User: How can a nanobody grip a surface where charged and polar groups sit right beside hydrophobic side chains? My target is a DUF3892 domain-containing protein from Micrococcales.

Target sequence: MGTKMSIEITHVRYGSTRKTEDEIVRYKWHSNETSESGENDKSSLVAWVEDDGKAYVGSGSGRSQVGVVKPSNAQAYLRTYADGQWNNNLLSLPTF

Starting nanobody: EVQLVESGGGVVQPGGSLRLSCAASGFTFSKYVMYWYRQAAGIERELIASITPRGSIDYVKSVKGRFTISRDNSENTMYLQMNSLRAEDTGLYYCATYDARRLGPDGKMHWGQGTLVTVSS

Folding the sequences together gives this model.
Amino acid sequence: MGTKMSIEITHVRYGSTRKTEDEIVRYKWHSNETSESGENDKSSLVAWVEDDGKAYVGSGSGRSQVGVVKPSNAQAYLRTYADGQWNNNLLSLPTF
Amino acid sequence: EVQLVESGGGVVQPGGSLRLSCAASGFTFSKYVMYWYRQAAGIERELIASITPRGSIDYVKSVKGRFTISRDNSENTMYLQMNSLRAEDTGLYYCATYDARRLGPDGKMHWGQGTLVTVSS
Repeated sequence: MGTKMSIEITHVRYGSTRKTEDEIVRYKWHSNETSESGENDKSSLVAWVEDDGKAYVGSGSGRSQVGVVKPSNAQAYLRTYADGQWNNNLLSLPTF
Repeated sequence: EVQLVESGGGVVQPGGSLRLSCAASGFTFSKYVMYWYRQAAGIERELIASITPRGSIDYVKSVKGRFTISRDNSENTMYLQMNSLRAEDTGLYYCATYDARRLGPDGKMHWGQGTLVTVSS
């Protein structure tokens, strides 16, 4: 077991009525390499991405990668990026 | 065997402070996400704070600014400093842990037995 699986995030759950990346508290995902799927809270997924887990929104060459945003005076959260730029593709996902 | 033992609960007046500890054994503490949950009577457990192996911290809104989570990897211990306590903070406080290197079916939450916090005048 050398490399962590990569995942596609497919759904988000917000912890408030605000629809922003920092309010997402739970994520559904499926593996890009296997038939495995699951759901995880923000802290476990942040920790997994921090430990070099690869997560994406979308598929193929148009997908965005998920990274951890660490504001200096606020809590860490997940956000997508492409071409070195943060974007908002998690916010386009359906809720669950 | 994963073991989590909470301590530091007690009775305190509103506005008071308590410091909870969670002593951990049986796993590589530095690789796990650590959590505090609480459970008031008749209500399901509520996640209140978490800290990742790299130190990323999250709080539920009702405790942000009043509670501080921290961890000491050399002592295999997590803490919760609780200030400005309110009657609504009364409940059984659990520590919990999750292997940050895994997701999905291979991941497993482990739970302590809880320590009771009572905020009353």

Expert: It has to cover nonpolar surface while finding partners for the polar groups it takes out of water. Every structure and binding outcome here comes from computation, not measurement. Numbering runs sequentially along each chain, without an antibody scheme, and all mutations are in the binder.

User: Binder Ser50 in CDR2 hydrogen-bonds to target Ser43. In CDR3, Arg101 grazes target Lys4, Trp48 and Asp51, and Pro105 rests against target Glu36. Does S50E/R101K/P105G make the association less stable?

Expert: Yes, it is predicted to be far less stable, with no reliable binding pose. Glutamate may crowd a small polar site and glycine may loosen CDR3, but their effects cannot be separated. The starting design stays.

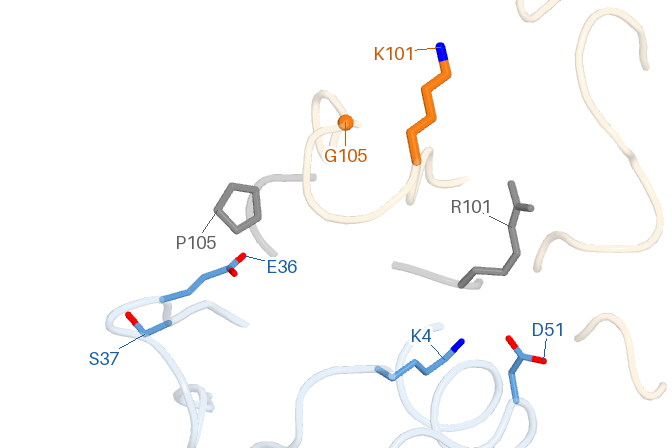
R101K and P105G overlaid on the earlier pose near target Lys4, Glu36 and Asp51, with old side chains gray, new ones orange and target residues blue. The close-ups each come from a single predicted structure, whose polar contacts are dashed; a bond that most other predictions lack is treated as absent in the text.

User: Lys108 in CDR3 has no steady target contact. Is the K108R version a better binder than the starting design?

Expert: No, they are predicted to be on par. Arginine keeps the charge and also finds no lasting partner, which probably explains the tie. Lys108 is retained.

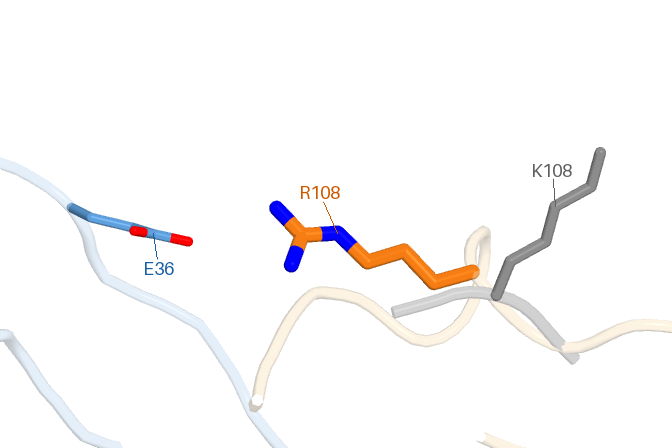
K108R, shown with target Glu36.

User: Would S50H alone, replacing the serine that bonds to target Ser43, bind less well?

Expert: Yes, far less well in the prediction, which cannot place the binder confidently. An imidazole ring is probably too bulky where a small hydroxyl meets the target helix. Ser50 stays.

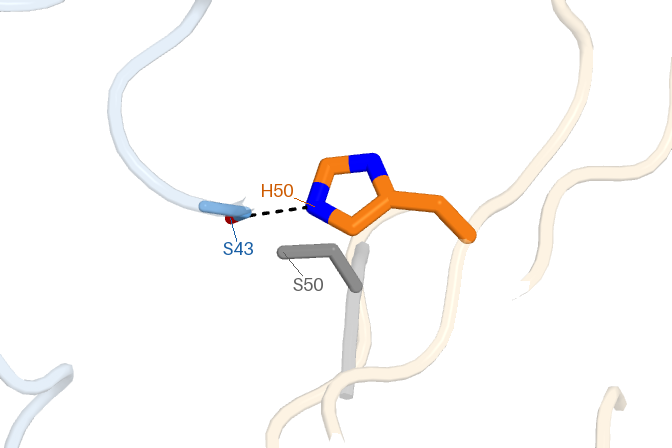
S50H beside target Ser43.

User: In CDR3, Arg102 brushes target Trp48, and Gly104 brushes target Trp29, Glu36 and Asn40. What is R102K/G104K likely to do to binding?

Expert: It is predicted to enhance it, making this the best design so far. Lys102 still only skims target Trp48, while Lys104 lies against target Trp29. Lysine's methylene chain may usefully cover that ring, though neither mutation is tested alone.

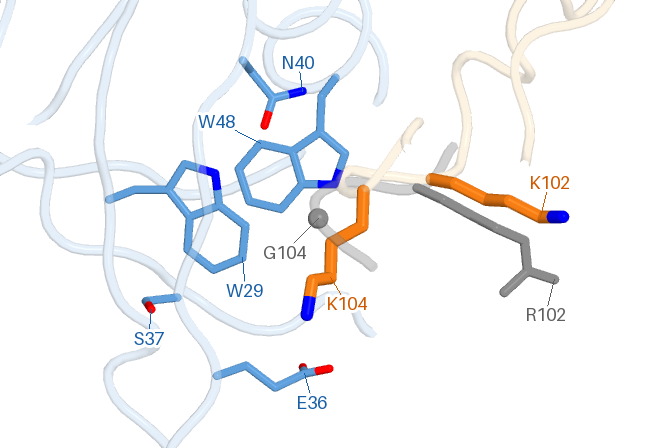
G104K and R102K with target Trp29, Glu36, Asn40 and Trp48.

User: Ser56 in CDR2 hydrogen-bonds to target Glu50. Does adding S56R make the association less stable?

Expert: Yes, the computed association is much less stable, and no convincing pose emerges. Although arginine complements glutamate's charge, it may be too long for this spot. The mutation is dropped.

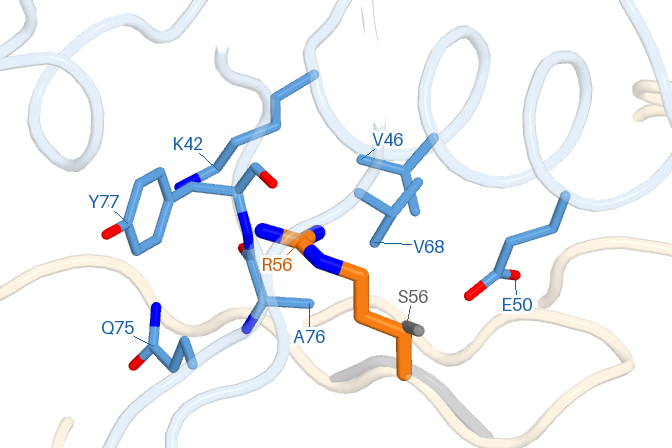
S56R overlaid on the earlier pose near target Lys42, Val46 and Glu50.

User: Thr52 in CDR2 sits against target Ala47 and, like binder Ser56, bonds to target Glu50. Binder Lys104 covers target Trp29. Is T52H/S56K/K104L better than the best design so far?

Expert: No, it is predicted to be a far poorer binder, with no dependable pose, and is set aside. Replacing both hydroxyls around target Glu50 with larger groups is a plausible cause, although K104L may contribute.

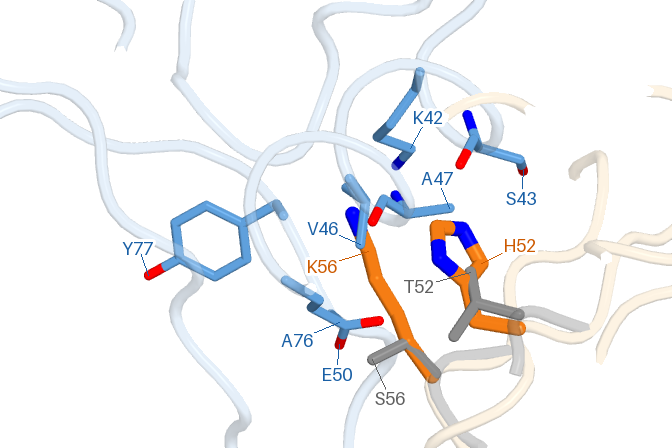
T52H and S56K overlaid on the earlier pose near target Val46, Ala47 and Glu50.

User: Leu103 in CDR3 nestles among target Ile7, Trp29, Asn40, Leu45 and Trp48. Would L103N bind less well?

Expert: Yes, predicted binding falls sharply, and the pose becomes uncertain. Asparagine is close to leucine in size, but its amide would probably give up water for little return in this largely hydrophobic pocket between strands and helix. Leucine stays.

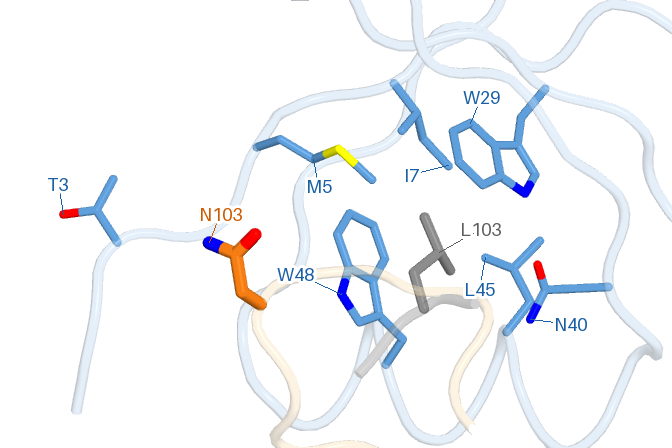
L103N overlaid on the earlier pose among target Ile7, Trp29, Leu45 and Trp48.

User: Arg54 in CDR2 lies against target Glu50 and hydrogen-bonds to its backbone. What is R54P likely to do?

Expert: It is expected to diminish binding greatly, leaving no trustworthy pose. Proline cannot donate that hydrogen bond and may also distort the loop, so it is not kept.

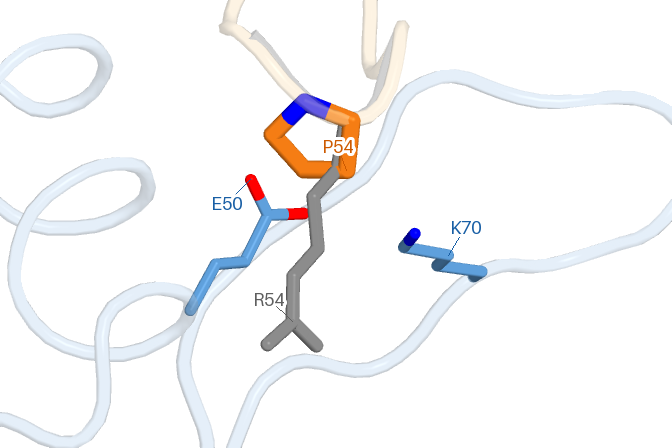
R54P overlaid on the earlier pose near target Glu50 and Lys70.

User: Back at binder Ser56, which bonds to target Glu50, does S56T make the association less stable?

Expert: No, the modelled association becomes more stable. Threonine keeps the bond and adds packing against target Val46, although binder Asp58 loses its packing against target Lys42. The extra methyl probably fills a small nonpolar space while the hydroxyl stays in place. With R102K/G104K, this is now the best design so far.

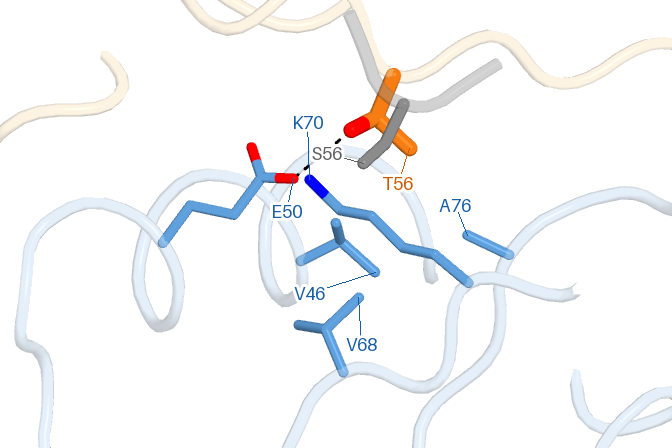
S56T with target Val46, Glu50 and Lys70.

User: Binder Leu103 fills the hydrophobic pocket, while Asp106 in CDR3 has no steady contact. Is the L103D/D106E version a better binder?

Expert: No, it is computed to be much poorer and cannot be placed reliably. Burying a carboxylate in the pocket is the likelier problem, though D106E is not tested separately. Neither is kept.

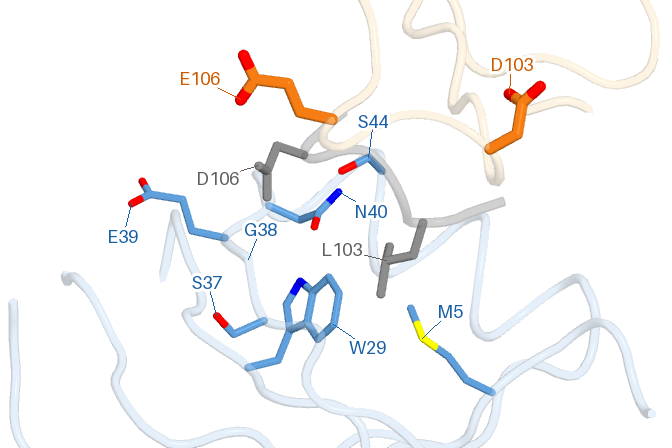
L103D and D106E overlaid on the earlier pose near target Trp29, Glu39 and Asn40.

User: Tyr35 in CDR1 hydrogen-bonds to target Asp41 and presses against it and target Ser43. Would Y35S/L103N, which also replaces the pocket leucine, bind less well?

Expert: Yes, far less well by prediction, with no clear pose, so both are dropped. L103N is already very damaging alone, so this says little about Y35S.

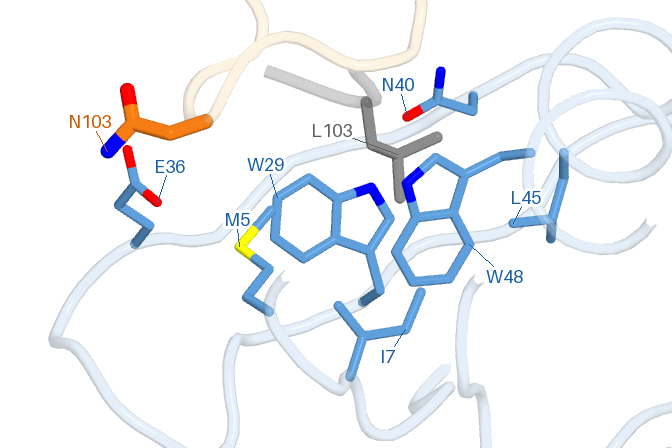
L103N overlaid on the earlier pose near target Ile7, Trp29, Asn40 and Trp48.

User: Binder Arg54 holds target Glu50, binder Lys102 skims target Trp48, and binder Leu103 occupies the pocket. What is R54N/K102W/L103W likely to do?

Expert: It is predicted to diminish binding severely, and the pose is unresolved. Tryptophan may overfill the pocket, and asparagine may fall short of the target backbone, but no single mutation can be blamed. None carries forward.

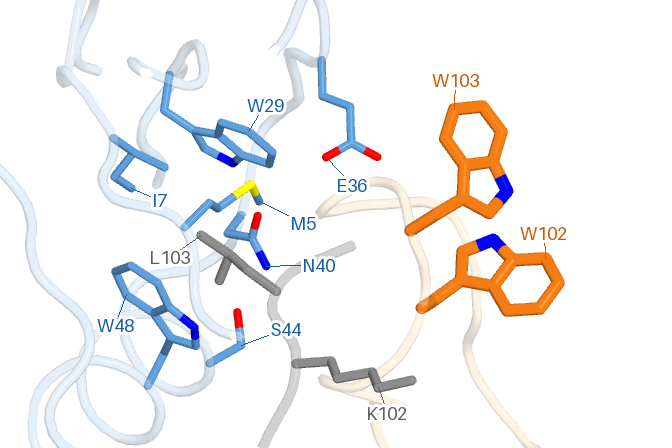
L103W and K102W overlaid on the earlier pose near target Ile7, Trp29 and Trp48.

User: Tyr59 in CDR2 bonds through its backbone to target Gln75. Does Y59E/L103F, again changing the pocket leucine, make the association less stable?

Expert: Yes, far less stable as modelled, without a credible pose. Phenylalanine is hydrophobic, but its flat ring may fit poorly where branched leucine sits. Glutamate could keep the backbone bond yet disturb CDR2, so the cause is ambiguous. Both are discarded.

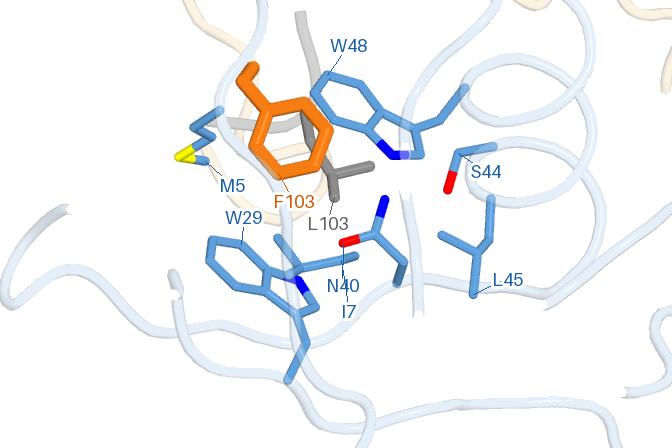
L103F among target Ile7, Trp29, Leu45 and Trp48.

User: R54G removes the side chain that reaches the backbone of target Glu50. Is that version a better binder?

Expert: No, it is predicted to be far poorer. Gly54 only grazes target Glu50 and Lys70, and the hydrogen bond is gone. Together with R54P, this suggests that the side chain's reach and hydrogen bonding matter. Glycine is not kept.

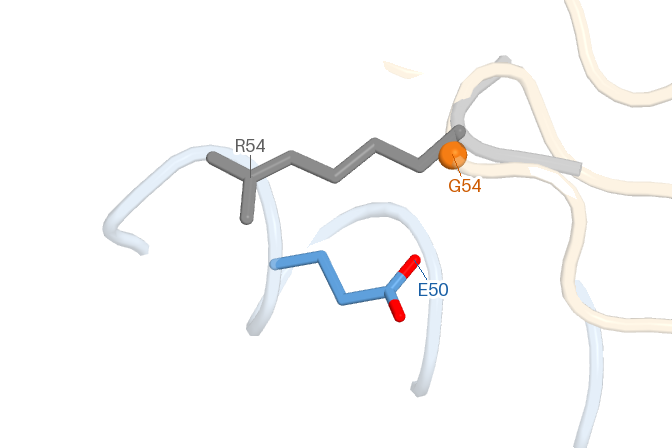
R54G beside target Glu50.

User: Binder Arg54 bonds to target Glu50, and Tyr98 in CDR3 rests on target Ser44. Binder Lys104 now contacts target Trp29 and Glu36 and bonds to the backbone of target Ser37. Would R54K/Y98L/K104G bind less well?

Expert: No, it is predicted to bind better and becomes the best design so far. Lys54 preserves arginine's packing and backbone bond, Leu98 lightly touches target Asp41 and Ser44, and the restored Gly104 bonds through its backbone to target Asn40. Binder Asp106 also comes near the like-charged target Glu36. CDR3 may settle more comfortably, but the contacts do not clearly explain the gain or assign it to one mutation.

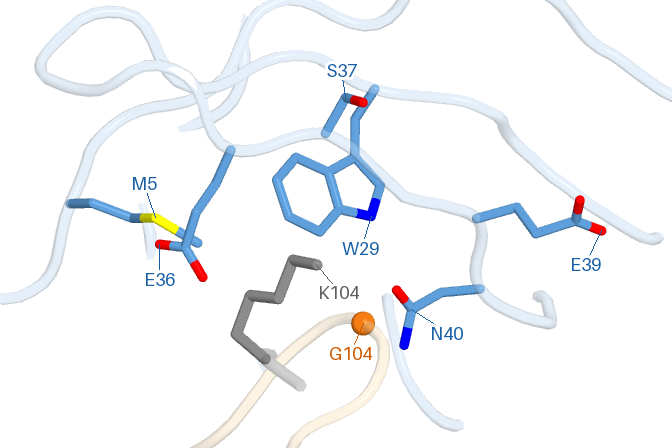
K104G with target Trp29, Glu36, Ser37 and Asn40.

User: Binder Thr56 now touches target Val46 and bonds to target Glu50 and Lys70. Ala100 in CDR3 brushes target Ala47 and Trp48. What is T56S/A100P likely to do?

Expert: It is expected to diminish binding greatly. The pose shifts: Ser56 merely grazes target Ser35 and Ser37, Pro100 has no lasting contact, and binder Tyr35 loses target Asp41 and Ser43. Since serine supports the original pose in earlier designs, proline reshaping CDR3 is the likelier cause, though unproven. Neither is kept.

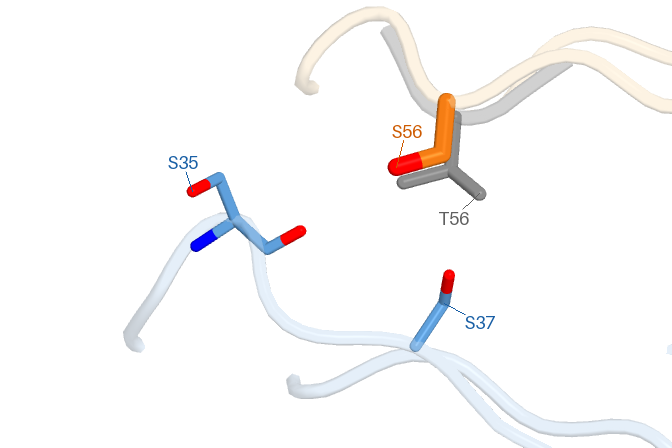
T56S near target Ser35 and Ser37, with the old binder overlaid on the new pose.

User: Asp58 in CDR2 forms a salt bridge with target Lys42 and bonds to target Gln75, as does the backbone of binder Tyr59. Does D58H/Y59T make the association less stable?

Expert: Yes, predicted stability drops steeply, and no pose is well supported. Losing the charge pair is a reasonable explanation, though replacing the tyrosine may also matter. Both are dropped.

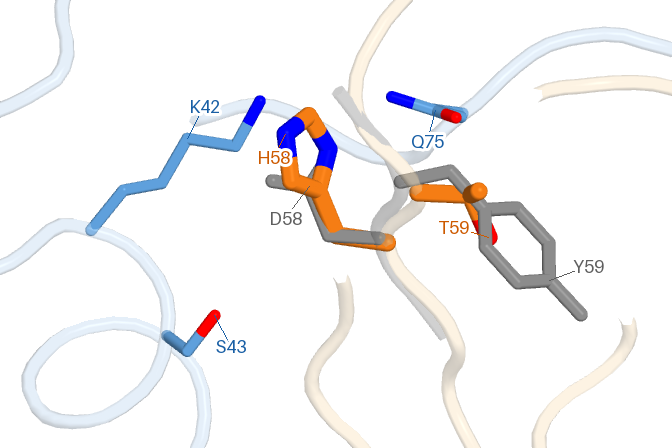
D58H and Y59T overlaid on the earlier pose near target Lys42, Ser43 and Gln75.

User: Binder Tyr35 bonds to target Asp41 and lies against it and target Ser43. Is the Y35V version a better binder?

Expert: No, it is computed to be far poorer and is not kept. Valine makes no steady target contact, probably because it lacks tyrosine's reach and hydroxyl. Binder Asp106 no longer sits close to target Glu36, but any relief seems too small to compensate.

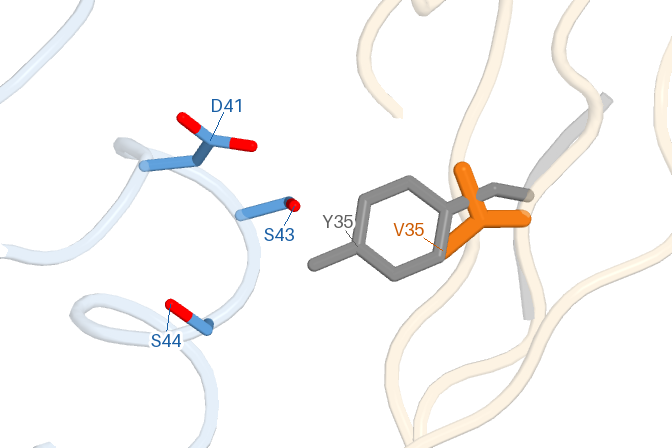
Y35V with target Asp41, Ser43 and Ser44.

User: Which design is best overall?

Expert: The one carrying R54K/S56T/Y98L/R102K, with position 104 back at glycine. It is predicted to bind far better than the start, and its interface is modelled with confidence.

Final sequence: EVQLVESGGGVVQPGGSLRLSCAASGFTFSKYVMYWYRQAAGIERELIASITPKGTIDYVKSVKGRFTISRDNSENTMYLQMNSLRAEDTGLYYCATLDARKLGPDGKMHWGQGTLVTVSS

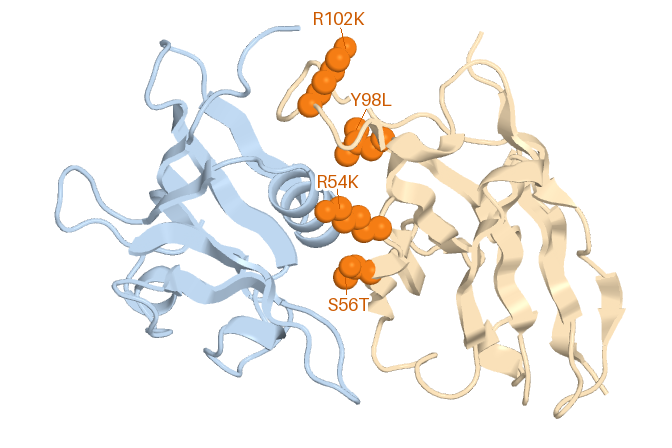
The final complex, with the target pale blue, the binder pale orange and side chains that differ from the start as orange spheres.

User: What does this target want from a binder?

Expert: The predictions favor leucine at binder position 103, in the pocket formed by target Ile7, Trp29, Asn40, Leu45 and Trp48, and tyrosine at 35, reaching target Asp41. Along the target helix, they favor small hydroxyl side chains: binder Ser50 for target Ser43, and binder Thr52 and Thr56 for target Glu50, with Thr56 also covering target Val46. Binder position 54 suits a long hydrogen-bond donor, lysine or arginine.

Binder Asp58 and framework Lys61 form salt bridges with target Lys42 and Glu23, respectively, although their individual contributions, like that of Thr52, are untested.

The predictions argue against bulk at 50 or 56, a polar residue at 103, and short side chains at 35 or 54. Aromatic rings at 103 and proline at 100 also look unfavorable, but that evidence comes only from combined mutations.